The binder covers a mostly helical surface on a DUF3783 domain-containing protein from Phascolarctobacterium. Charged and nonpolar side chains share one face of a helix, and a short stretch of strand and a loop complete the site.

Target sequence: MVSCALLYNFTGKKAEMTKMVCMMMNIRFKSVGQEDYHQPLGALLGMEDVPLKEAKADNASMAEEMLLLHGFGADKLQKFLTALQRVGVGRIDLKAMLTENNRTWSGLDLYEELCKERDAFKQMEEEKRKQKQQAEDKK

Starting binder, a nanobody (VHH): QLQLVESGGGLVQAGGSMRLSCAASRNIALLRVGWHRQAPGKQRELVAKILRTSISYADSVKGRFTISRDNTKNTVYLQMNSLKVEDTAVYYCAAERLRLGLDYWGQGTQVTVSS

The predicted pose of the binder on its target:
């Protein structure tokens, strides 16, 4: 399986260095423009059973970078993330892997759900930290 | 690997109620859990989903179905009230974490609503 990446809202040096790492690691990539934010993830990856949709003219936007990955084994994924760090690509907070469930989602759908997932995880981590602190304070 | 097992399906008369359970083999508190259904000849559709306290429903089931979770039992429930013949489908439990590409599905449970 060929490793693939969709780059949403990457600009400047971050975009250039991310693309460089993709080329060095034989990862097929595509920069997704705003006009394609409504397109299904699988369609942008070239999956024949996921057709492109009609273009929408709107002001769709994302507030930060999003990286969608497909076809990575665990080892290649770890090496890819390490390589990004080594070349000085800053934090990419929104990262997801393609699944059977999300391959028909648009990039905007994925962006919204990734933000919700990040928020839920942060809230649960904070609750765990408060519970540990309260238990230690009572010792 | 996480395993999901649905239970509680069967035959029910229209207007009746049924509760589906999705038991997970390990902790699912950080996962987005959803109920999907697939009627014969139709595409699979999301019915309800829960992530922490955020809950949403398909328009066709709002007010009739309730999703809930019990993290101490690693179980997610779908309470289905006022069932209609149109609710007849195989119901699947799915758990996912997009960040890691984790996408787990149960084998499904048949719900048949007779008139």
């Amino acid at each position: 399986m060929v490793s693939c990446a969709l780059l949403y809202n990457f600009t400047g040096k971050k975009a250039e260095m991310t693309k460089m790492v993709c080329m060095m690691m034989n990862i097929r990539f595509k920069s997704v423009g705003q006009e394609d934010y409504h397109q299904p993830l699988g369609a942008l990856l070239g999956m024949e059973d996921v057709p492109l949709k009609e273009a929408k003219a709107d002001n769709a936007s994302m507030a930060e970078e999003m990286l969608l990955l497909h076809g990575f084994g665990a080892d290649k994924l770890q090496k890819f993330l390490t390589a990004l760090q080594r070349v000085g690509v800053g934090r990419i907070d929104l990262k997801a892997m393609l699944t059977e469930n999300n391959r028909t989602w648009s990039g905007l759908d994925l962006y919204e759900e990734l933000c919700k997932e990040r928020d839920a995880f942060k809230q649960m981590e904070e609750e765990k930290r408060k519970q540990k602190q309260q238990a230690e304070d009572k010792k | 690997q996480l395993q999901l097992v649905e239970s509680g399906g069967g035959l029910v008369q229209a207007g009746g109620s049924m509760r589906l359970s999705c038991a997970a083999s390990r902790n699912i508190a950080l996962l987005r859990v959803g109920w999907h259904r697939q009627a014969p000849g139709k595409q699979r559709e999301l019915v309800a989903k829960i992530l922490r306290t955020s809950i949403s429903y398909a328009d066709s089931v709002k007010g009739r179905f309730t999703i809930s979770r019990d993290n101490t039992k690693n179980t997610v429930y779908l309470q289905m009230n006022s069932l209609k013949v149109e609710d007849t489908a195989v119901y699947y439990c799915a758990a996912e974490r997009l960040r890691l590409g984790l996408d787990y599905w149960g084998q499904g449970t048949q719900v048949t609503v007779s008139s």

All structures and effects on binding described here are computed rather than measured, and they may be mistaken. Residues are numbered sequentially along each chain, not by an antibody scheme. The starting binder is the first running best, and each variant is made from, and compared with, the running best of the moment.

The first variant combines R97->D and L100->S in CDR3. R97 lies against target F121 and forms a salt bridge with target E117, while L100 only grazes target M97. Predicted affinity falls sharply, and the binder cannot be placed reliably. An acid beside E117 is a plausible cause, but the effects of the two mutations cannot be separated.

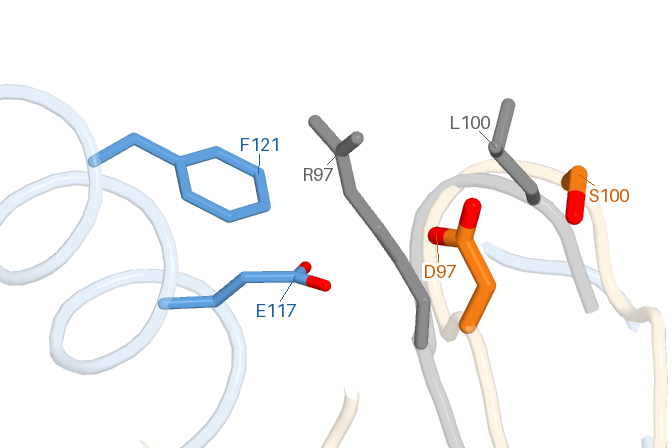
R97->D and L100->S with target E117 and F121, showing old side chains in gray, new ones in orange and target residues in blue. Dashes in these pictures mark polar contacts in a single prediction; the description keeps to bonds found in a majority of the models.

G101->I changes a CDR3 glycine in light contact with target M97 and T99. This is computed to be strongly unfavorable. No dependable bound structure emerges, so contacts cannot explain the result. The loop may lack room for a branched side chain, or need a backbone shape that glycine allows.

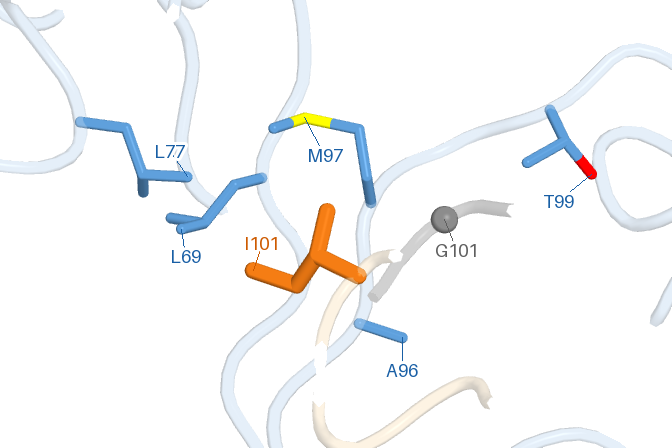
G101->I with target L69, L77, A96, M97 and T99.

R97->L replaces the arginine that meets target E117 and F121 with a nonpolar residue. The variant is a better predicted binder and becomes the running best. Leucine gives up the salt bridge but still rests on both residues. Binder R99 also gains contact with F121 and is no longer near the like charge of target K95. Nonpolar packing seems to be worth more than an ion pair at position 97.

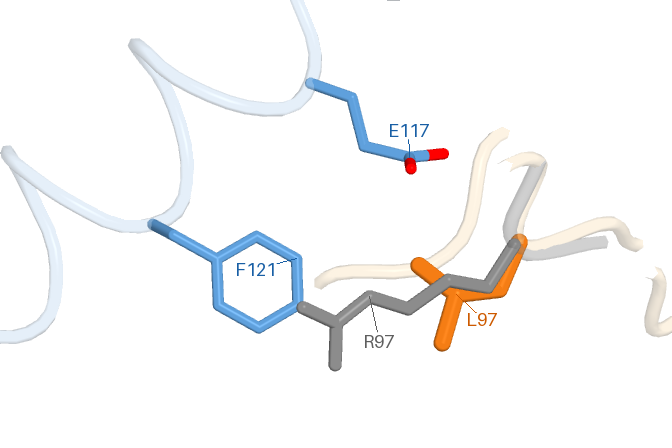
R97->L with target E117 and F121.

In CDR2, S56->D puts an acid where serine has no consistent contact with the target. Predicted affinity rises, and the mutation is carried forward. D56 forms a salt bridge with target K116, which apparently outweighs its closeness to the acidic target E113. It may also ease the repulsion between K116 and binder K49.

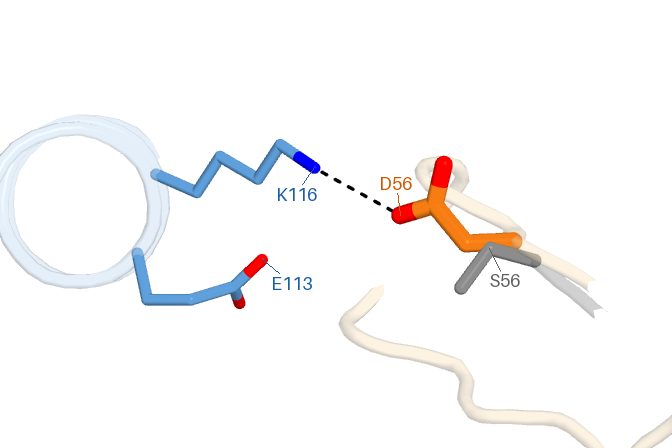
S56->D with target E113 and K116.

R52->G removes a CDR2 side chain that touches target A120, hydrogen bonds to target Q123 and pairs with the charge of target E127. The mutation is predicted to be harmless but brings no gain, so R52 stays. Glycine keeps only a glancing contact with A120. The arginine's polar contacts probably add little overall, as is common where water competes for them.

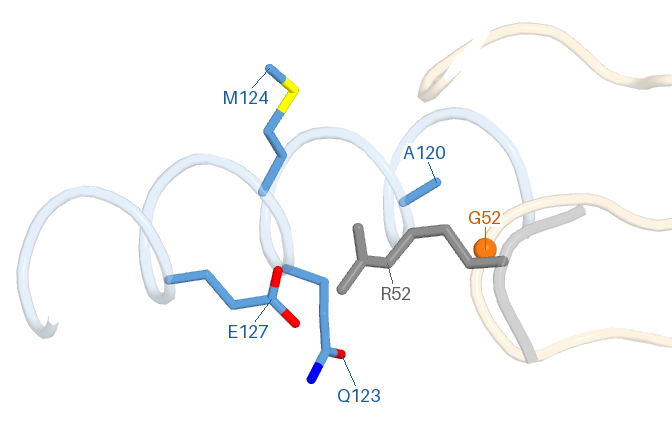
R52->G with target A120, Q123, M124 and E127.

L30->F enlarges a CDR1 residue that sits against target F121 and M124. Predicted affinity is about the same, and the running best keeps leucine. Phenylalanine has the same partners, while binder D103 loses its hydrogen bond to the backbone of target N101. Either nonpolar side chain appears to cover this patch adequately.

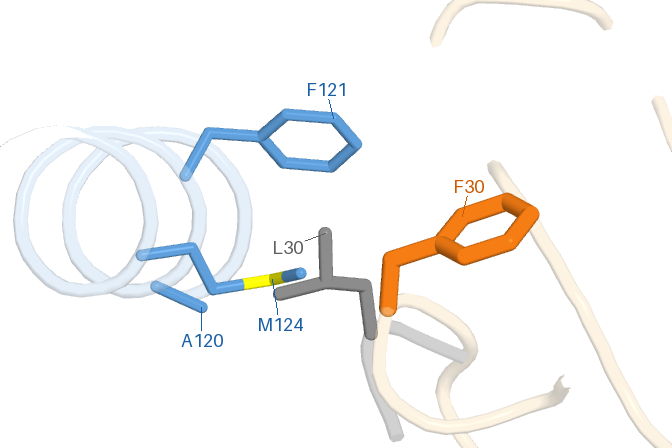
L30->F with target A120, F121 and M124.

The next variant pairs R52->H with D103->E. R52 contacts target A120, Q123 and E127, while D103, in CDR3, rests on target T99 and hydrogen bonds to the backbone of target N101. The pair is computed to be favorable, and both mutations enter the running best. H52 lies along target A120, Q123 and M124 and hydrogen bonds to E127. E103 keeps the aspartate's interactions and adds a hydrogen bond to T99 and packing against N101, perhaps through its longer reach. Elsewhere, binder L98 loses contact with target L110. This variant alone cannot assign the gain to either mutation.

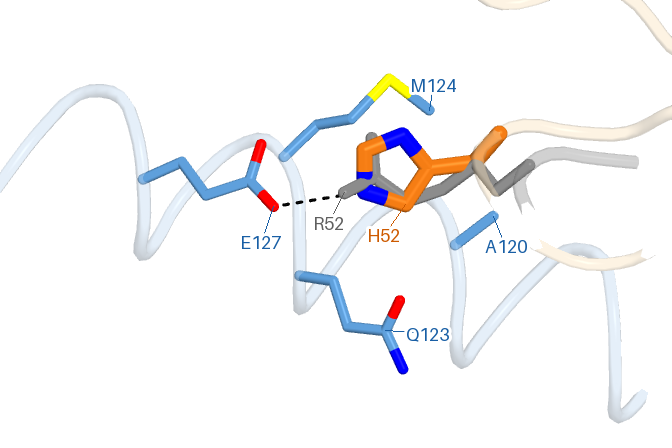
R52->H with target A120, Q123, M124 and E127.

H52->G and E96->D come together, removing the histidine that lies along the target helix and shortening a CDR3 acid that hydrogen bonds to target N101. Predicted affinity holds about level, so neither is adopted. G52 has no lasting target contact, and D96 loses the hydrogen bond and sits near the like charge of target E117. Binder L98 picks up target N102 and L110, which may compensate. Position 52 again looks tolerant, suggesting indirectly that E103 matters more in the preceding pair.

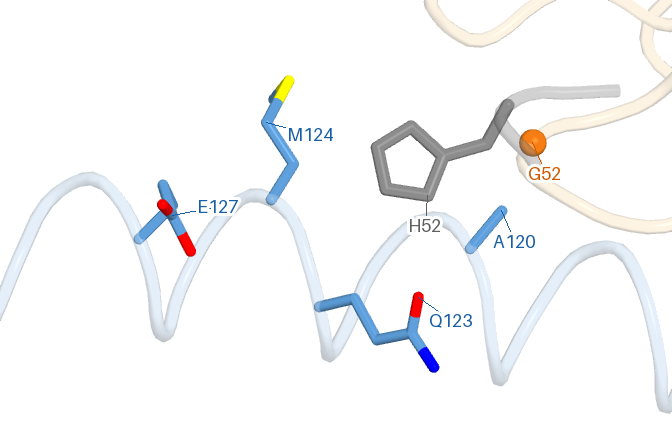
H52->G with target A120, Q123, M124 and E127.

R32->H alters a CDR1 arginine that, in the running best, forms salt bridges with target E113 and E117, leans on E113 and hydrogen bonds to its backbone. The result is a much poorer predicted binder. Histidine touches both glutamates and hydrogen bonds to E117, but the salt bridges are gone. Being shorter and mostly uncharged, it probably cannot offset this concentration of negative charge.

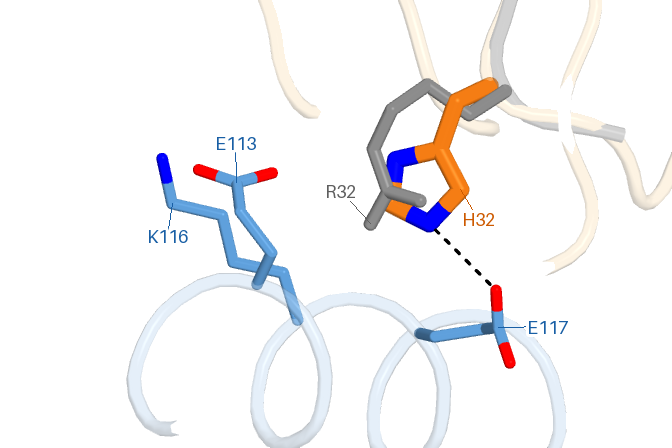
R32->H with target E113, K116 and E117.

R32->Y and L98->Y replace that same arginine and a CDR3 leucine. The L98 side chain nestles among target W105, E113 and L114, while its backbone hydrogen bonds to target E117 and to the backbone of target M97. Together the mutations are predicted to be very harmful, and the complex has no trustworthy model. Lost charge at position 32 and crowding at position 98 are both possible, with neither isolated here.

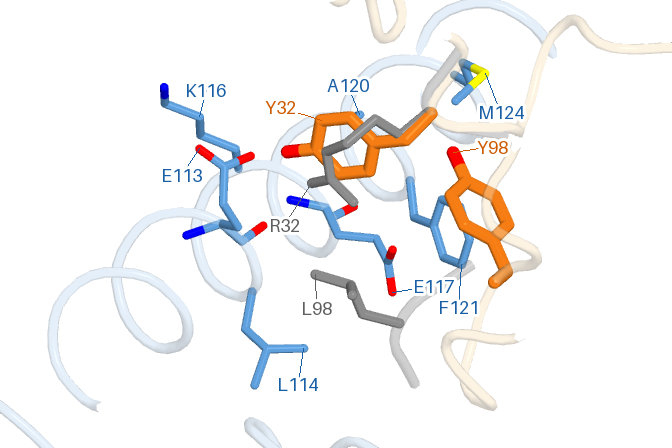
L98->Y and R32->Y laid onto the earlier design's pose, with target E113, L114, K116, E117, A120, F121 and M124.

L97->N exchanges the leucine on target E117 and F121 for a polar residue of similar size. Predicted affinity falls. Asparagine only brushes those residues, and binder L51 loses contact with target K116. An amide is likely a poorer partner than leucine for the aromatic ring of F121.

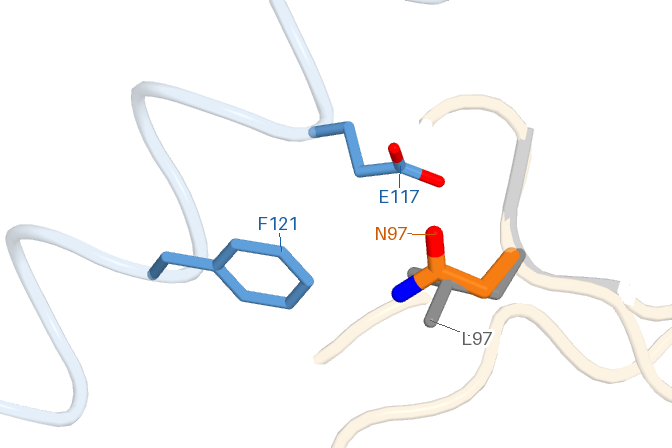
L97->N with target E117 and F121.

With L98->W, a large ring system takes the place of the leucine among target W105, E113 and L114. The change is computed to be highly unfavorable. Tryptophan keeps the backbone hydrogen bonds and reaches target N102 and L110, but no longer touches L114, and binder R99 loses its backbone hydrogen bond to target E117. The extra bulk seems to sit differently and disturb the neighboring backbone.

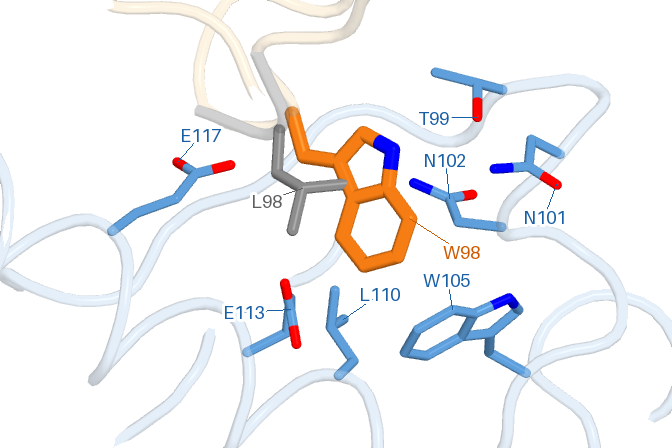
L98->W with target T99, N101, N102, W105, L110, E113 and E117.

L97->E introduces an acid where leucine meets target E117 and F121. Predicted affinity drops steeply. The packing at this position disappears, leaving the new carboxylate near that of E117, and binder R99 comes away from F121. Repulsion added to lost nonpolar contact would explain why glutamate fares worse than asparagine.

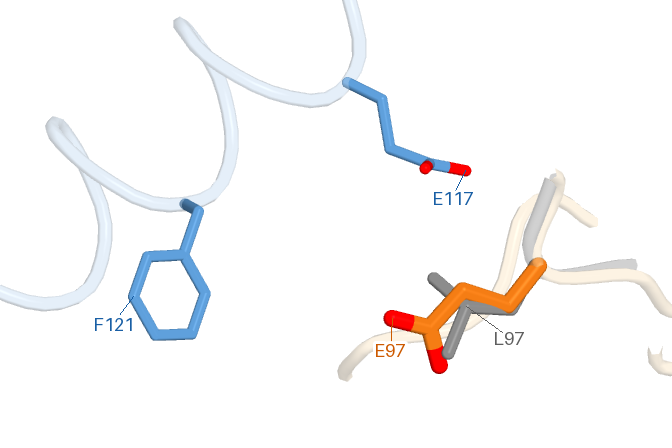
L97->E with target E117 and F121.

E96->D, now on its own, shortens the acid that hydrogen bonds to target N101. It is computed to be roughly neutral, and E96 remains. As before, aspartate loses that bond and lies near target E117. Binder R32 gains packing against E117 and binder L98 against target L110, so either the bond is worth little or these adjustments balance its loss.

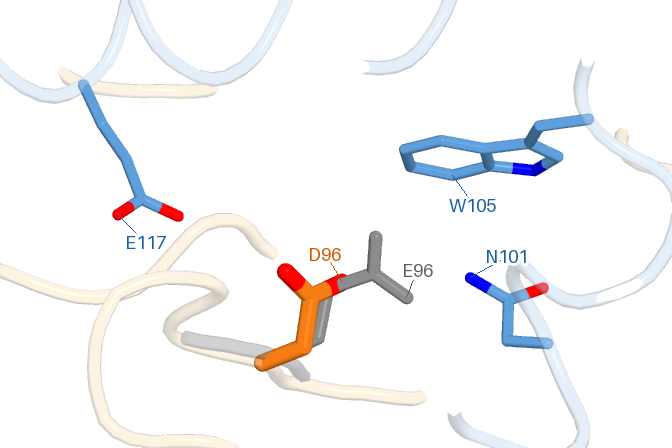
E96->D with target N101, W105 and E117.

L98->E places a charge at the position that contacts target W105, E113 and L114 and pairs with the backbone of target M97. This variant is a far poorer predicted binder. The nanobody shifts on the target, and E98 holds no stable contact. Binder L51, R99 and E103 also lose interactions with target K116, F121 and T99, respectively. A partly nonpolar site flanked by glutamates probably cannot accommodate another acid.

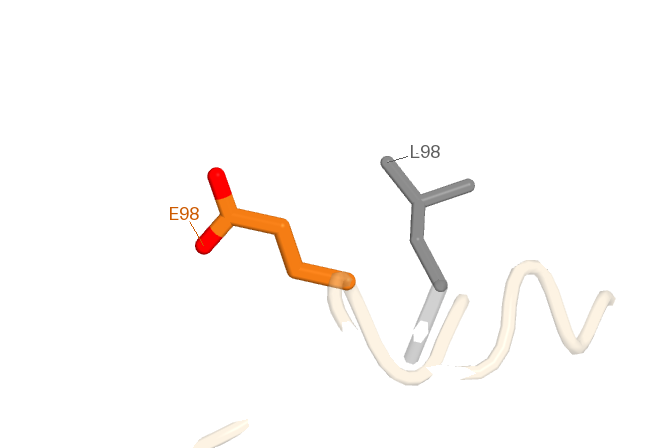
L98->E with the old binder laid onto the new pose and no target residue close enough to draw.

The best design overall carries R52->H, S56->D, R97->L and D103->E, and it is a much better predicted binder than the start, with a confidently modelled interface.

Final sequence: QLQLVESGGGLVQAGGSMRLSCAASRNIALLRVGWHRQAPGKQRELVAKILHTSIDYADSVKGRFTISRDNTKNTVYLQMNSLKVEDTAVYYCAAELLRLGLEYWGQGTQVTVSS

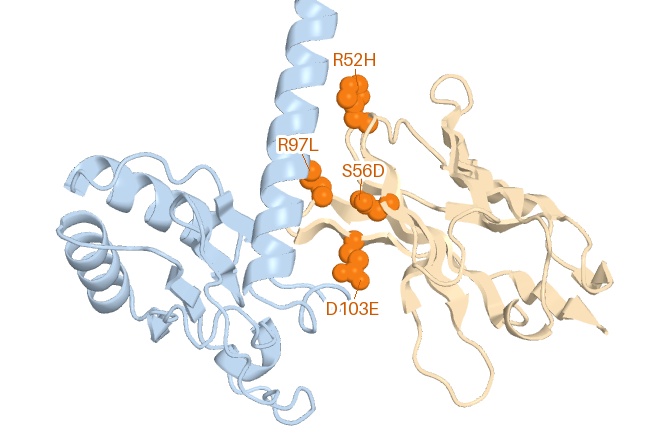
The whole final complex, with the target in pale blue, the binder in pale orange and the side chains that differ from the start as orange spheres.

For this target, the predictions favor an interface built around binder positions 32, 97 and 98. They favor arginine at 32 to pair with target E113 and E117, and leucine at 97 to lie against target E117 and F121. At 98 they favor a leucine that fits among target W105, E113 and L114 while its backbone pairs with target M97. Around this core, they support aspartate at 56 facing target K116, glycine at 101 and, less certainly, glutamate at 103 reaching target T99 and N101. Binder positions 30, 52 and 96 tolerate the substitutions tried. The predictions argue against losing the positive charge at 32, placing an acid at 97 or 98, using a small polar residue at 97, or adding bulk at 98 or 101.